Target, the bacterial flagellar protein FliJ: MQQKVFTLERVLHFRRETEKLRKLDFVTAKQEYELAEDRLRREEEAMERLNLEFMTKQIEGISALELQLYSDFFQKKSQDILCQREEVTTLDQTMVEKQDDLIAAATDKKMMEELKKKKIKAHEKVVAEKEQGFLDEIALRTKGLE

Starting design, a 91-residue minibinder: MKKKDSIKFLLKQLLITAQMLEFSLSNKKIFEKMAKLFIKIIRKIKKIGKGKLPDKLKVLEKKFKKFLKKGGADSNEYKEIYNMIKKIFKE

Folding the sequences together gives this model.
Amino acid sequence: MQQKVFTLERVLHFRRETEKLRKLDFVTAKQEYELAEDRLRREEEAMERLNLEFMTKQIEGISALELQLYSDFFQKKSQDILCQREEVTTLDQTMVEKQDDLIAAATDKKMMEELKKKKIKAHEKVVAEKEQGFLDEIALRTKGLE
Amino acid sequence: MKKKDSIKFLLKQLLITAQMLEFSLSNKKIFEKMAKLFIKIIRKIKKIGKGKLPDKLKVLEKKFKKFLKKGGADSNEYKEIYNMIKKIFKE
């Protein structure tokens, strides 16, 4: 019984360390995702401001040089935004995968914790039953001596 | 050839405005202002254009107004409008 408890403790230690590693993986992936999402949001806000500026220039009168500059800016910015959207999607998917790995590791750890609790409780019951049986035997022998 | 330069200018302006309409589909306030400018540019080209160009822009304006009446959210209808503009610009 004691040897089986030690064996479970070794597996539980491994499961706890595995959970810690998966947590680190998830936190790292989440940070990467959040940084990329922040960059994308800022680029989209800048495009919105560029849109408003372009509208103003069109109302006031826009030169050939200005029109070409806006065309070049829009083309580059739109391509950058499309690329950044793909990056965010990839990082989100990675983050979800690491979260799933963490959940699995946490579940494995919890399952082993519950198994350990059951084995300890079962052992305590056996010890209590043996102790009661010994006390019962002593009581019978004492009665018989009289 | 001053008139030619103005038409080329307006067509380029129309094309860039169409590109920016795509990026403003989710921002109603900006989209509405850009849509008004888009139509204004079409009408300018129709006024000074020659040959088949005014007829092509009349078709474009009708299609764009129909797109706006439907709410302006259908990206496939937008792509059709954009492709029409590209075709006109190449001519």
């Amino acid at each position: 019984m004691q040897q089986k408890v030690f064996t479970l403790e070794r597996v539980l230690h491994f499961r706890r360390e595995t959970e810690k590693l998966r947590k680190l993986d998830f936190v790292t992936a989440k940070q990467e995702y959040e940084l990329a999402e922040d960059r994308l949001r800022r680029e989209e806000e800048a495009m919105e401001r560029l849109n408003l500026e372009f509208m103003t220039k069109q109302i006031e009168g826009i030169s050939a040089l200005e029109l070409q500059l806006y065309s070049d800016f829009f083309q580059k910015k739109s391509q950058d935004i499309l690329c950044q959207r793909e990056e965010v999607t990839t990082l989100d998917q990675t983050m979800v995968e690491k979260q799933d790995d963490l959940i699995a590791a946490a579940t494995d750890k919890k399952m082993m914790e519950e198994l350990k609790k059951k084995k300890i409780k079962a052992h305590e019951k056996v010890v209590a039953e043996k102790e009661q049986g010994f006390l019962d035997e002593i009581a019978l022998r004492t009665k018989g001596l009289e | 050839m001053k008139k030619k330069d103005s038409i080329k200018f307006l067509l380029k302006q129309l094309l860039i405005t169409a590109q920016m309409l795509e990026f403003s589909l989710s921002n109603k306030k900006i989209f509405e202002k850009m849509a008004k400018l888009f139509i204004k540019i079409i009408r300018k080209i129709k006024k000074i254009g020659k040959g088949k160009l005014p007829d092509k822009l009349k078709v474009l304006e009708k299609k764009f107004k129909k797109f706006l009446k439907k709410g302006g959210a259908d990206s496939n209808e937008y792509k059709e409008i954009y492709n029409m503009i590209k075709k006109i610009f190449k001519e």

The site on FliJ spanned two helical stretches, E44 to I59 and A64 to I81, and the loop residues I62 and S63 between them. It mixed nonpolar side chains (M47, F54, M55, L67, F74) with polar ones (E48, N51, Q58, S71, S78). The starting binder met it with helix 1, from F9 to F23, the loop residue N27, and helix 2, from I30 to L37.

All structures and binding outcomes here were computed, not measured. Each mutant was built on and compared with the template, the best design up to that point. Mutations always refer to the binder.

## Mutant 1

F9A was predicted to diminish binding sharply. In the template, the binder's F9 rested against target S63, A64 and L67, where the loop enters a helix. The mutant had no reliable pose, but a methyl group can cover little of what a phenyl ring covers, so lost nonpolar packing was the likely cause.

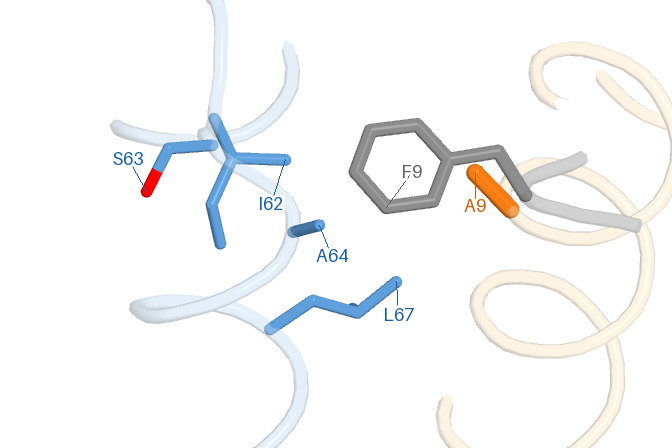
F9A beside target I62, S63, A64 and L67, with the old side chain gray, the new one orange and target residues blue. Here and below, any dashes link polar atoms that lie close in one sampled model; the text goes by what most predictions agree on, which may be fewer bonds.

## Mutant 2

F9Y+N27D+K33R+L37I ranked worse than the template, and its placement was uncertain. Besides altering the ring at position 9, it changed both helix 2 residues K33 and L37, which lay on target M55. The binder's N27 had hydrogen-bonded to target E48, so an aspartate there may have set two negative charges together. These effects could not be separated.

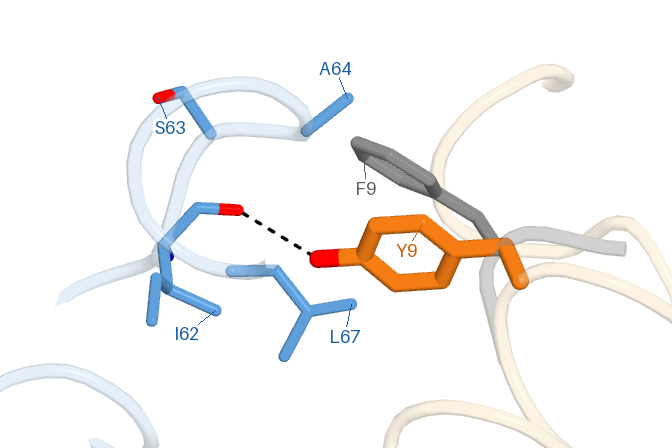
F9Y near target I62, S63, A64 and L67.

## Mutant 3

F9Y alone was computed to be unfavorable, though less so than F9A, and gave no dependable pose. Tyrosine keeps the ring but adds a hydroxyl, which may have lacked room or a partner near target A64 and L67. This mutation was thus enough to produce a setback like that of mutant 2.

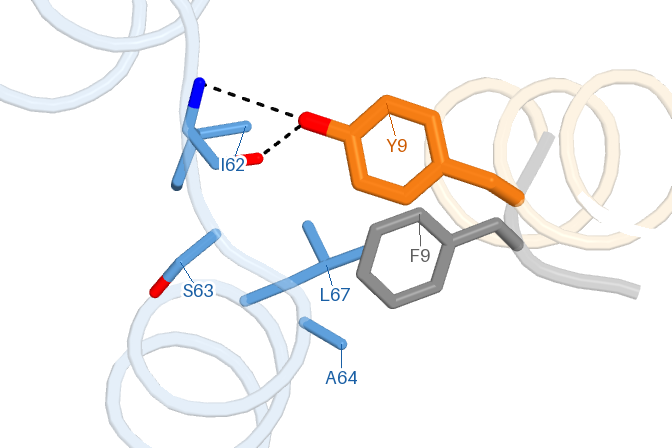
F9Y with target I62, S63, A64 and L67.

## Mutant 4

F9Y+K12E+I16L+F23L ranked far worse, with no trustworthy complex to inspect. The drop exceeded that of F9Y alone, implicating the other mutations as a group. K12E reversed the charge of a residue that had touched target L67 and hydrogen-bonded to Q68. I16L reshaped a side chain set among target F54, L67, S71 and F74, while F23L removed a ring from target M47 and S78.

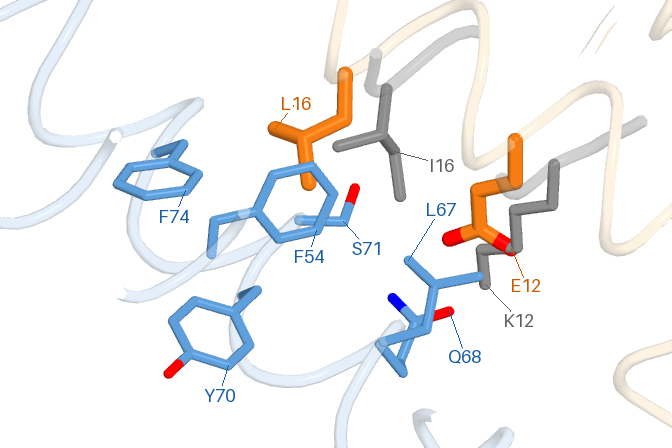
I16L and K12E among target F54, L67, Q68, Y70, S71 and F74.

## Mutant 5

For F9V+T17W+M20V+I30K, predicted binding fell steeply. The binder could not be placed with confidence, and several causes were plausible. It lost the F9 ring, traded T17's hydrogen bond to target Q58 for a bulky indole, and gained a β-branched residue at position 20, facing target F54 and F74. A charge also replaced I30, which had lain against target E48 and L52.

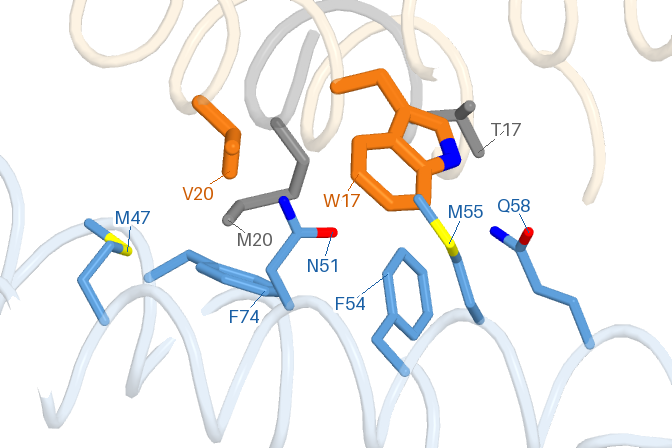
M20V and T17W near target M47, N51, F54, M55, Q58 and F74.

## Mutant 6

Q13L+F23Y+I30A+I85A was computed to be strongly unfavorable and left the pose unresolved. Leucine could not keep Q13's hydrogen bond to target Q58, tyrosine added a hydroxyl near target M47, and alanine shortened the contact at position 30. The binder's I85, in helix 4, had no steady target contact, so any effect there was probably through the fold. No single mutation could be blamed.

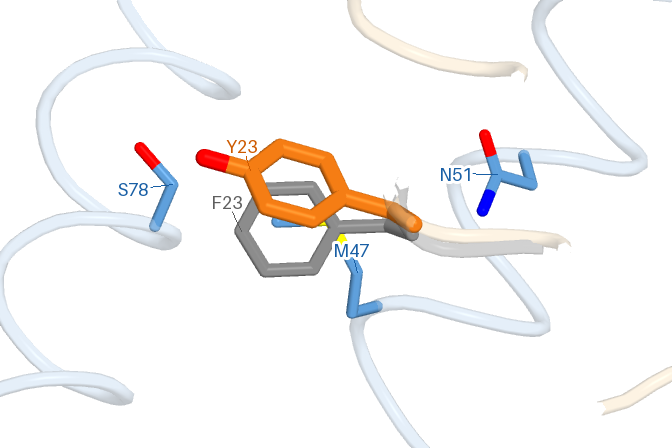
F23Y, overlaid on the template's pose, with target M47, N51 and S78.

## Mutant 7

M20A was predicted to boost binding and became the template. Methionine had touched target M47, N51, F54 and F74, whereas alanine kept only the two aromatic partners. Improvement despite fewer contacts suggested that the long side chain had crowded this spot, and that a small one let helix 1 sit more comfortably.

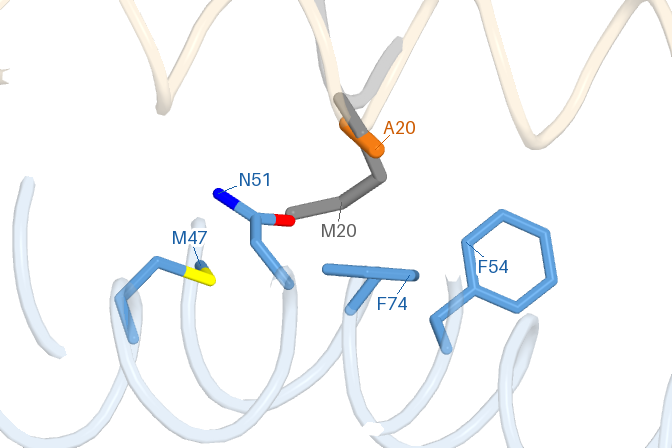
M20A facing target M47, N51, F54 and F74.

## Mutant 8

I16T+A20G ranked better still and was carried forward. Threonine, β-branched like isoleucine but smaller and more polar, kept target F54, L67, S71 and F74 and added Y70. Glycine gave up alanine's packing, but its backbone hydrogen-bonded to target N51.

Elsewhere, the binder's K12 gained a hydrogen bond to target S71 and its F23 reached target K77 and I81, while its M34 left target F54. Glycine usually costs helix stability, so a closer fit may have compensated. Neither mutation was tested alone.

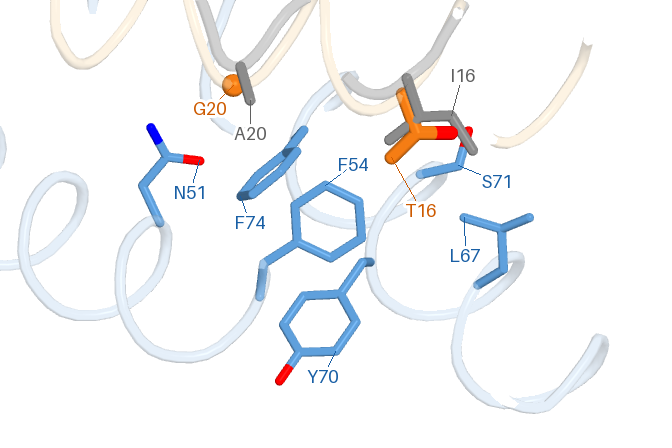
I16T and A20G against target N51, F54, L67, Y70, S71 and F74.

## Mutant 9

Q19M+I30L left predicted binding about the same, so the template stayed. Methionine at 19 kept target F74 and added Q75, and leucine at 30 moved from target E48 to L52 and M55. The binder's K12 picked up target Q68 but lost its hydrogen bond to S71, and its S24 lost one to target N51. New packing and lost polar contacts may have cancelled out.

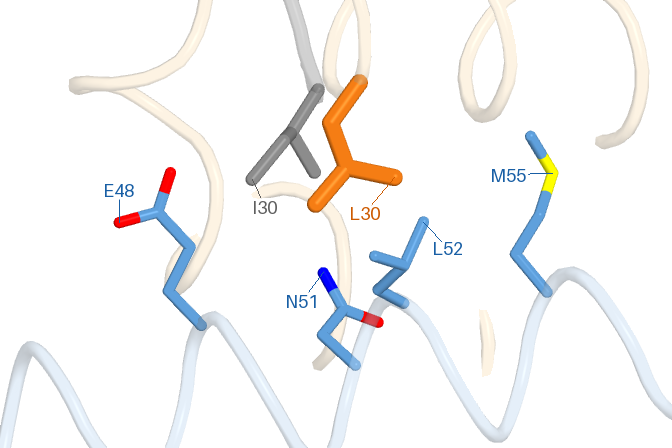
I30L beside target E48, N51, L52 and M55.

## Mutant 10

Q13L+T16Y+G20S+M34L ranked far below the template and yielded no reliable pose. Tyrosine was probably too large for position 16, which was enclosed by target F54, L67, Y70, S71 and F74. Serine restored a side chain where the G20 backbone had met target N51. The two leucines altered contacts with target Q58 and M55 as well, so crowding remained an inference.

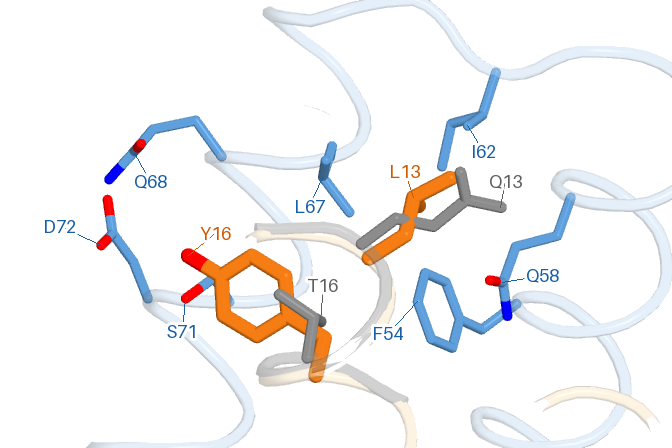
T16Y and Q13L, superposed on the template's pose, with target F54, Q58, L67 and S71.

## Mutant 11

Q13L+T16V+T17S+G20F was predicted to diminish binding. Leucine at 13 exchanged a hydrogen bond to target Q58 for added packing on F54, and serine at 17 kept its own bond to Q58. Valine at 16 lost target Y70 and F74. Phenylalanine at 20 touched target M47, L50, N51, F54 and F74, but the backbone bond to N51 disappeared.

The binder's K12, F23 and L37 also lost their contacts with target S71, K77 and Q58, respectively. The new ring may have propped the helix away from the target, in keeping with the M20A result.

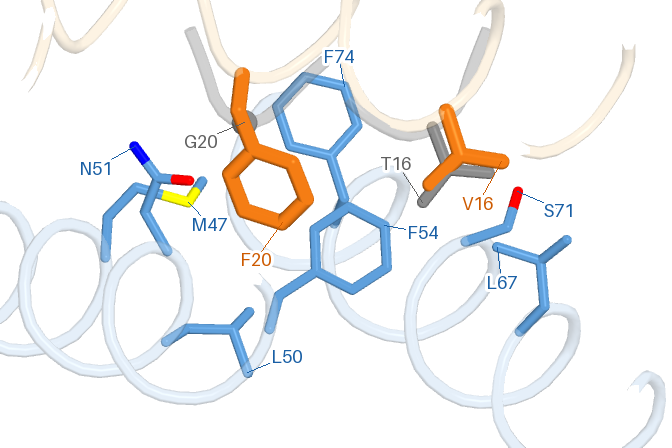
T16V and G20F among target M47, L50, N51, F54, L67, S71 and F74.

## Mutant 12

Q19H+E22K+K33R+L37F was computed to be roughly neutral and was not kept. Histidine at 19 added target Q75 to F74, lysine at 22 turned a glancing contact with target S78 into a hydrogen bond, and phenylalanine at 37 covered target M55 as well as Q58. However, arginine at 33 only grazed target M55, where lysine had packed, and the binder's K12 lost its bond to target S71. These positions appeared fairly tolerant.

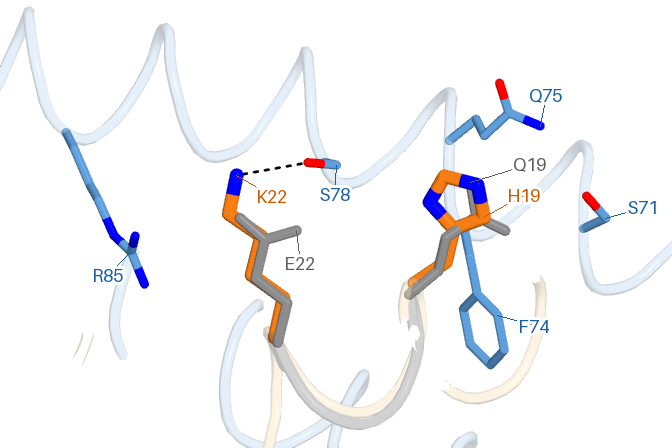
Q19H and E22K near target S71, F74, Q75, S78 and R85.

## Mutant 13

M34Q ranked level with the template, which was retained. Glutamine, similar in length to methionine, still lay against target M55, and its amide turned the contact with target N51 into a hydrogen bond. That bond perhaps only repaid the cost of taking a polar group out of water.

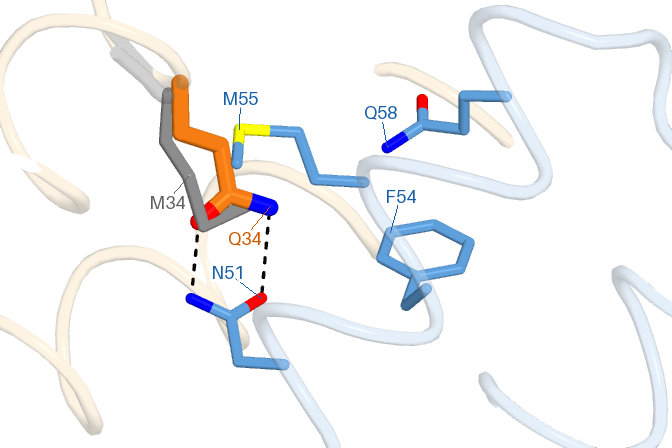
M34Q with target N51, F54, M55 and Q58.

## Mutant 14

K70R made no appreciable difference to predicted binding and was set aside. Neither side chain at this helix 3 position made steady contact with the target, and the positive charge was conserved.

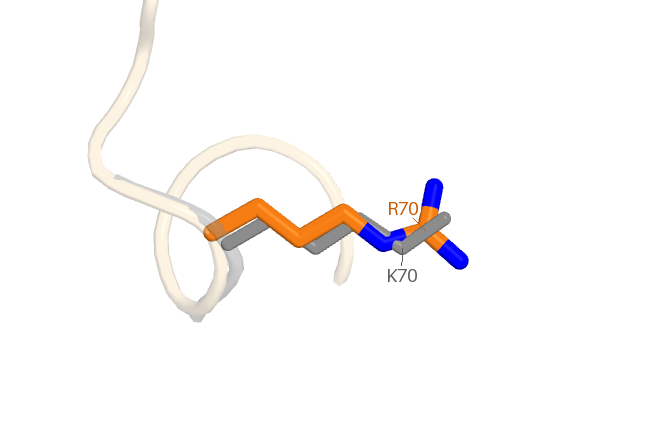
K70R, with no target residue close enough to be drawn.

## Mutant 15

E22N+F23Q+N27H+L37N was predicted to diminish binding greatly, and no convincing pose emerged. The binder's F23 had spanned target M47, F74, K77, S78 and I81, a broad surface that glutamine would cover poorly. That loss was a plausible cause, but L37N also removed a nonpolar contact with target Q58, and the other two mutations changed residues beside target S78 and E48.

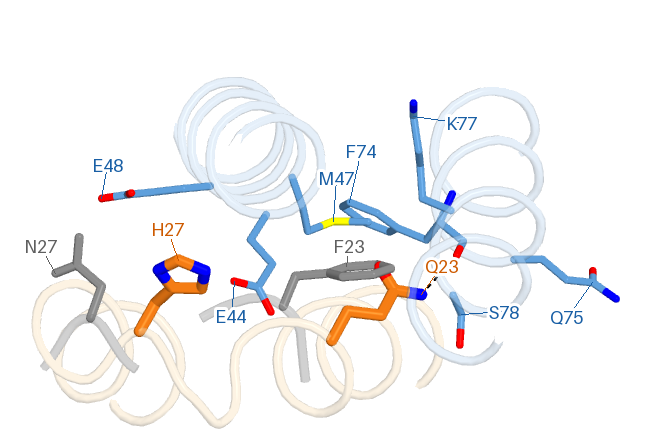
F23Q and N27H near target E44, M47, E48, F74, K77 and S78.

## Mutant 16

K12E+Q13D+L21F+I30L ranked much worse, without a dependable pose. Two adjacent carboxylates replaced residues that had packed on target L67 and hydrogen-bonded to S71 and Q58, and burying charge beside that leucine would probably be costly. L21F added bulk where the binder had only brushed target N51. I30L had already appeared in a neutral mutant, making it a weaker suspect.

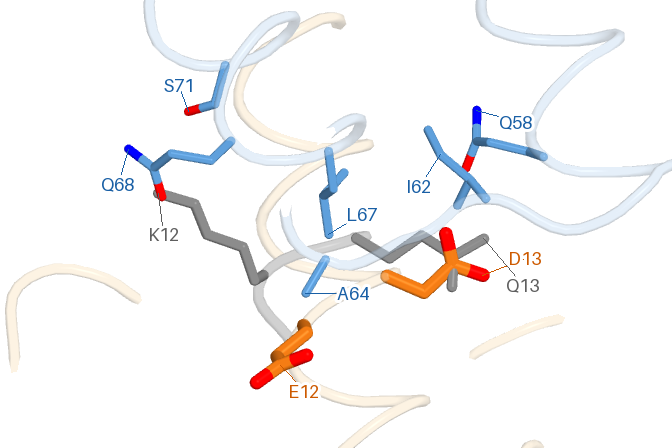
Q13D and K12E, laid onto the template's pose, with target Q58, I62, A64, L67, Q68 and S71.

## Mutant 17

Q13L+T17N+K33M+M34Q was computed to be favorable and became the template. Leucine at 13 gave up its hydrogen bond but packed on target F54, Q58 and L67. Asparagine at 17 maintained a bond to target Q58 and added contact with F54. Uncharged methionine at 33 stayed on target M55, and glutamine at 34 again bonded to target N51. The binder's Q19 also reached target S71, and its L37 reached target I59.

Fuller coverage of target F54, with Q58 still paired, may explain the gain. Credit belonged to the combination, since M34Q alone had been neutral and Q13L had also appeared in mutants that ranked worse.

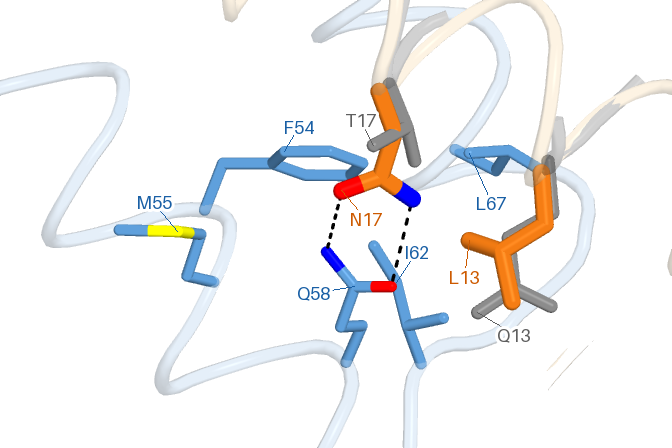
Q13L and T17N against target F54, M55, Q58, I62 and L67.

## Mutant 18

With L13E+T16V+F23Y+L37G, predicted binding dropped heavily, the pose became uncertain, and the template stood. Glutamate brought charge toward target F54 and L67, and glycine removed the side chain that had covered target M55, Q58 and I59. T16V and F23Y took a hydroxyl from one well-packed position and added one to another. Their individual shares were unknown.

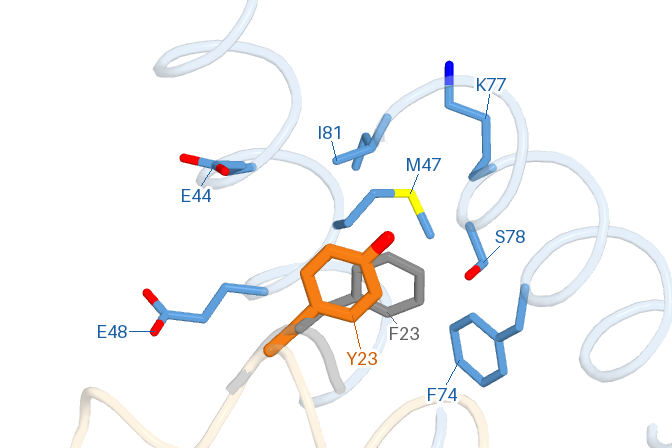
F23Y, placed on the template's pose, with target E44, M47, E48, F74, K77, S78 and I81.

## The best design

Mutant 17 was the best overall. It carried Q13L+I16T+T17N+M20G+K33M+M34Q, ranked far better than the start, and had a confidently predicted interface.

Its sequence: MKKKDSIKFLLKLLLTNAQGLEFSLSNKKIFEMQAKLFIKIIRKIKKIGKGKLPDKLKVLEKKFKKFLKKGGADSNEYKEIYNMIKKIFKE

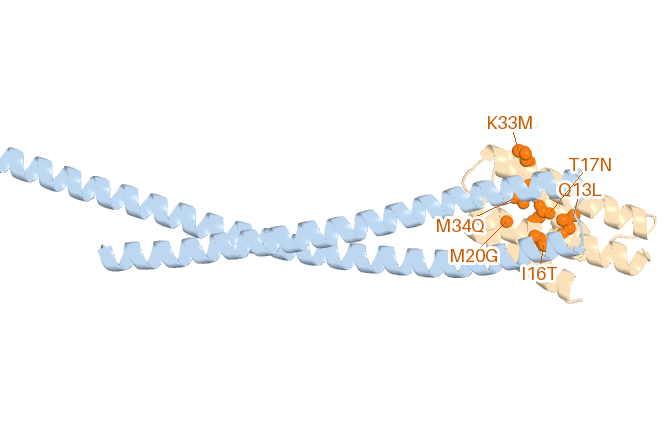
The whole final complex, with the target pale blue, the binder pale orange and side chains that differ from the start as orange spheres.

## What the predictions favored

Binder helix 1 carried most of the interface, with a phenylalanine toward each end. F9 lay on target I62, A64 and L67, and both alanine and tyrosine were unfavorable there. F23 covered target M47, F74, K77, S78 and I81. Every mutant replacing it ranked far worse, although each had other mutations too.

Between those rings, the predictions favored small residues facing target F54 and F74: alanine over methionine at 20, then glycine at 20 together with threonine at 16. The best design paired nonpolar L13, M33 and L37 with the target surface formed by F54, M55, I59 and L67. Hydrogen-bonding groups served the target's polar residues, with binder K12 and Q19 on target S71, N17 on target Q58, and S24, Q34 and the G20 backbone on target N51.

Binder positions 19, 22, 30, 33 and 34 tolerated some substitution. The changes to avoid, judged largely from combined mutations, were bulk at 16 or 20, acidic residues at 12 or 13, loss of either phenylalanine, and a small or polar residue at 37. Extra contacts alone did not reliably improve predicted binding.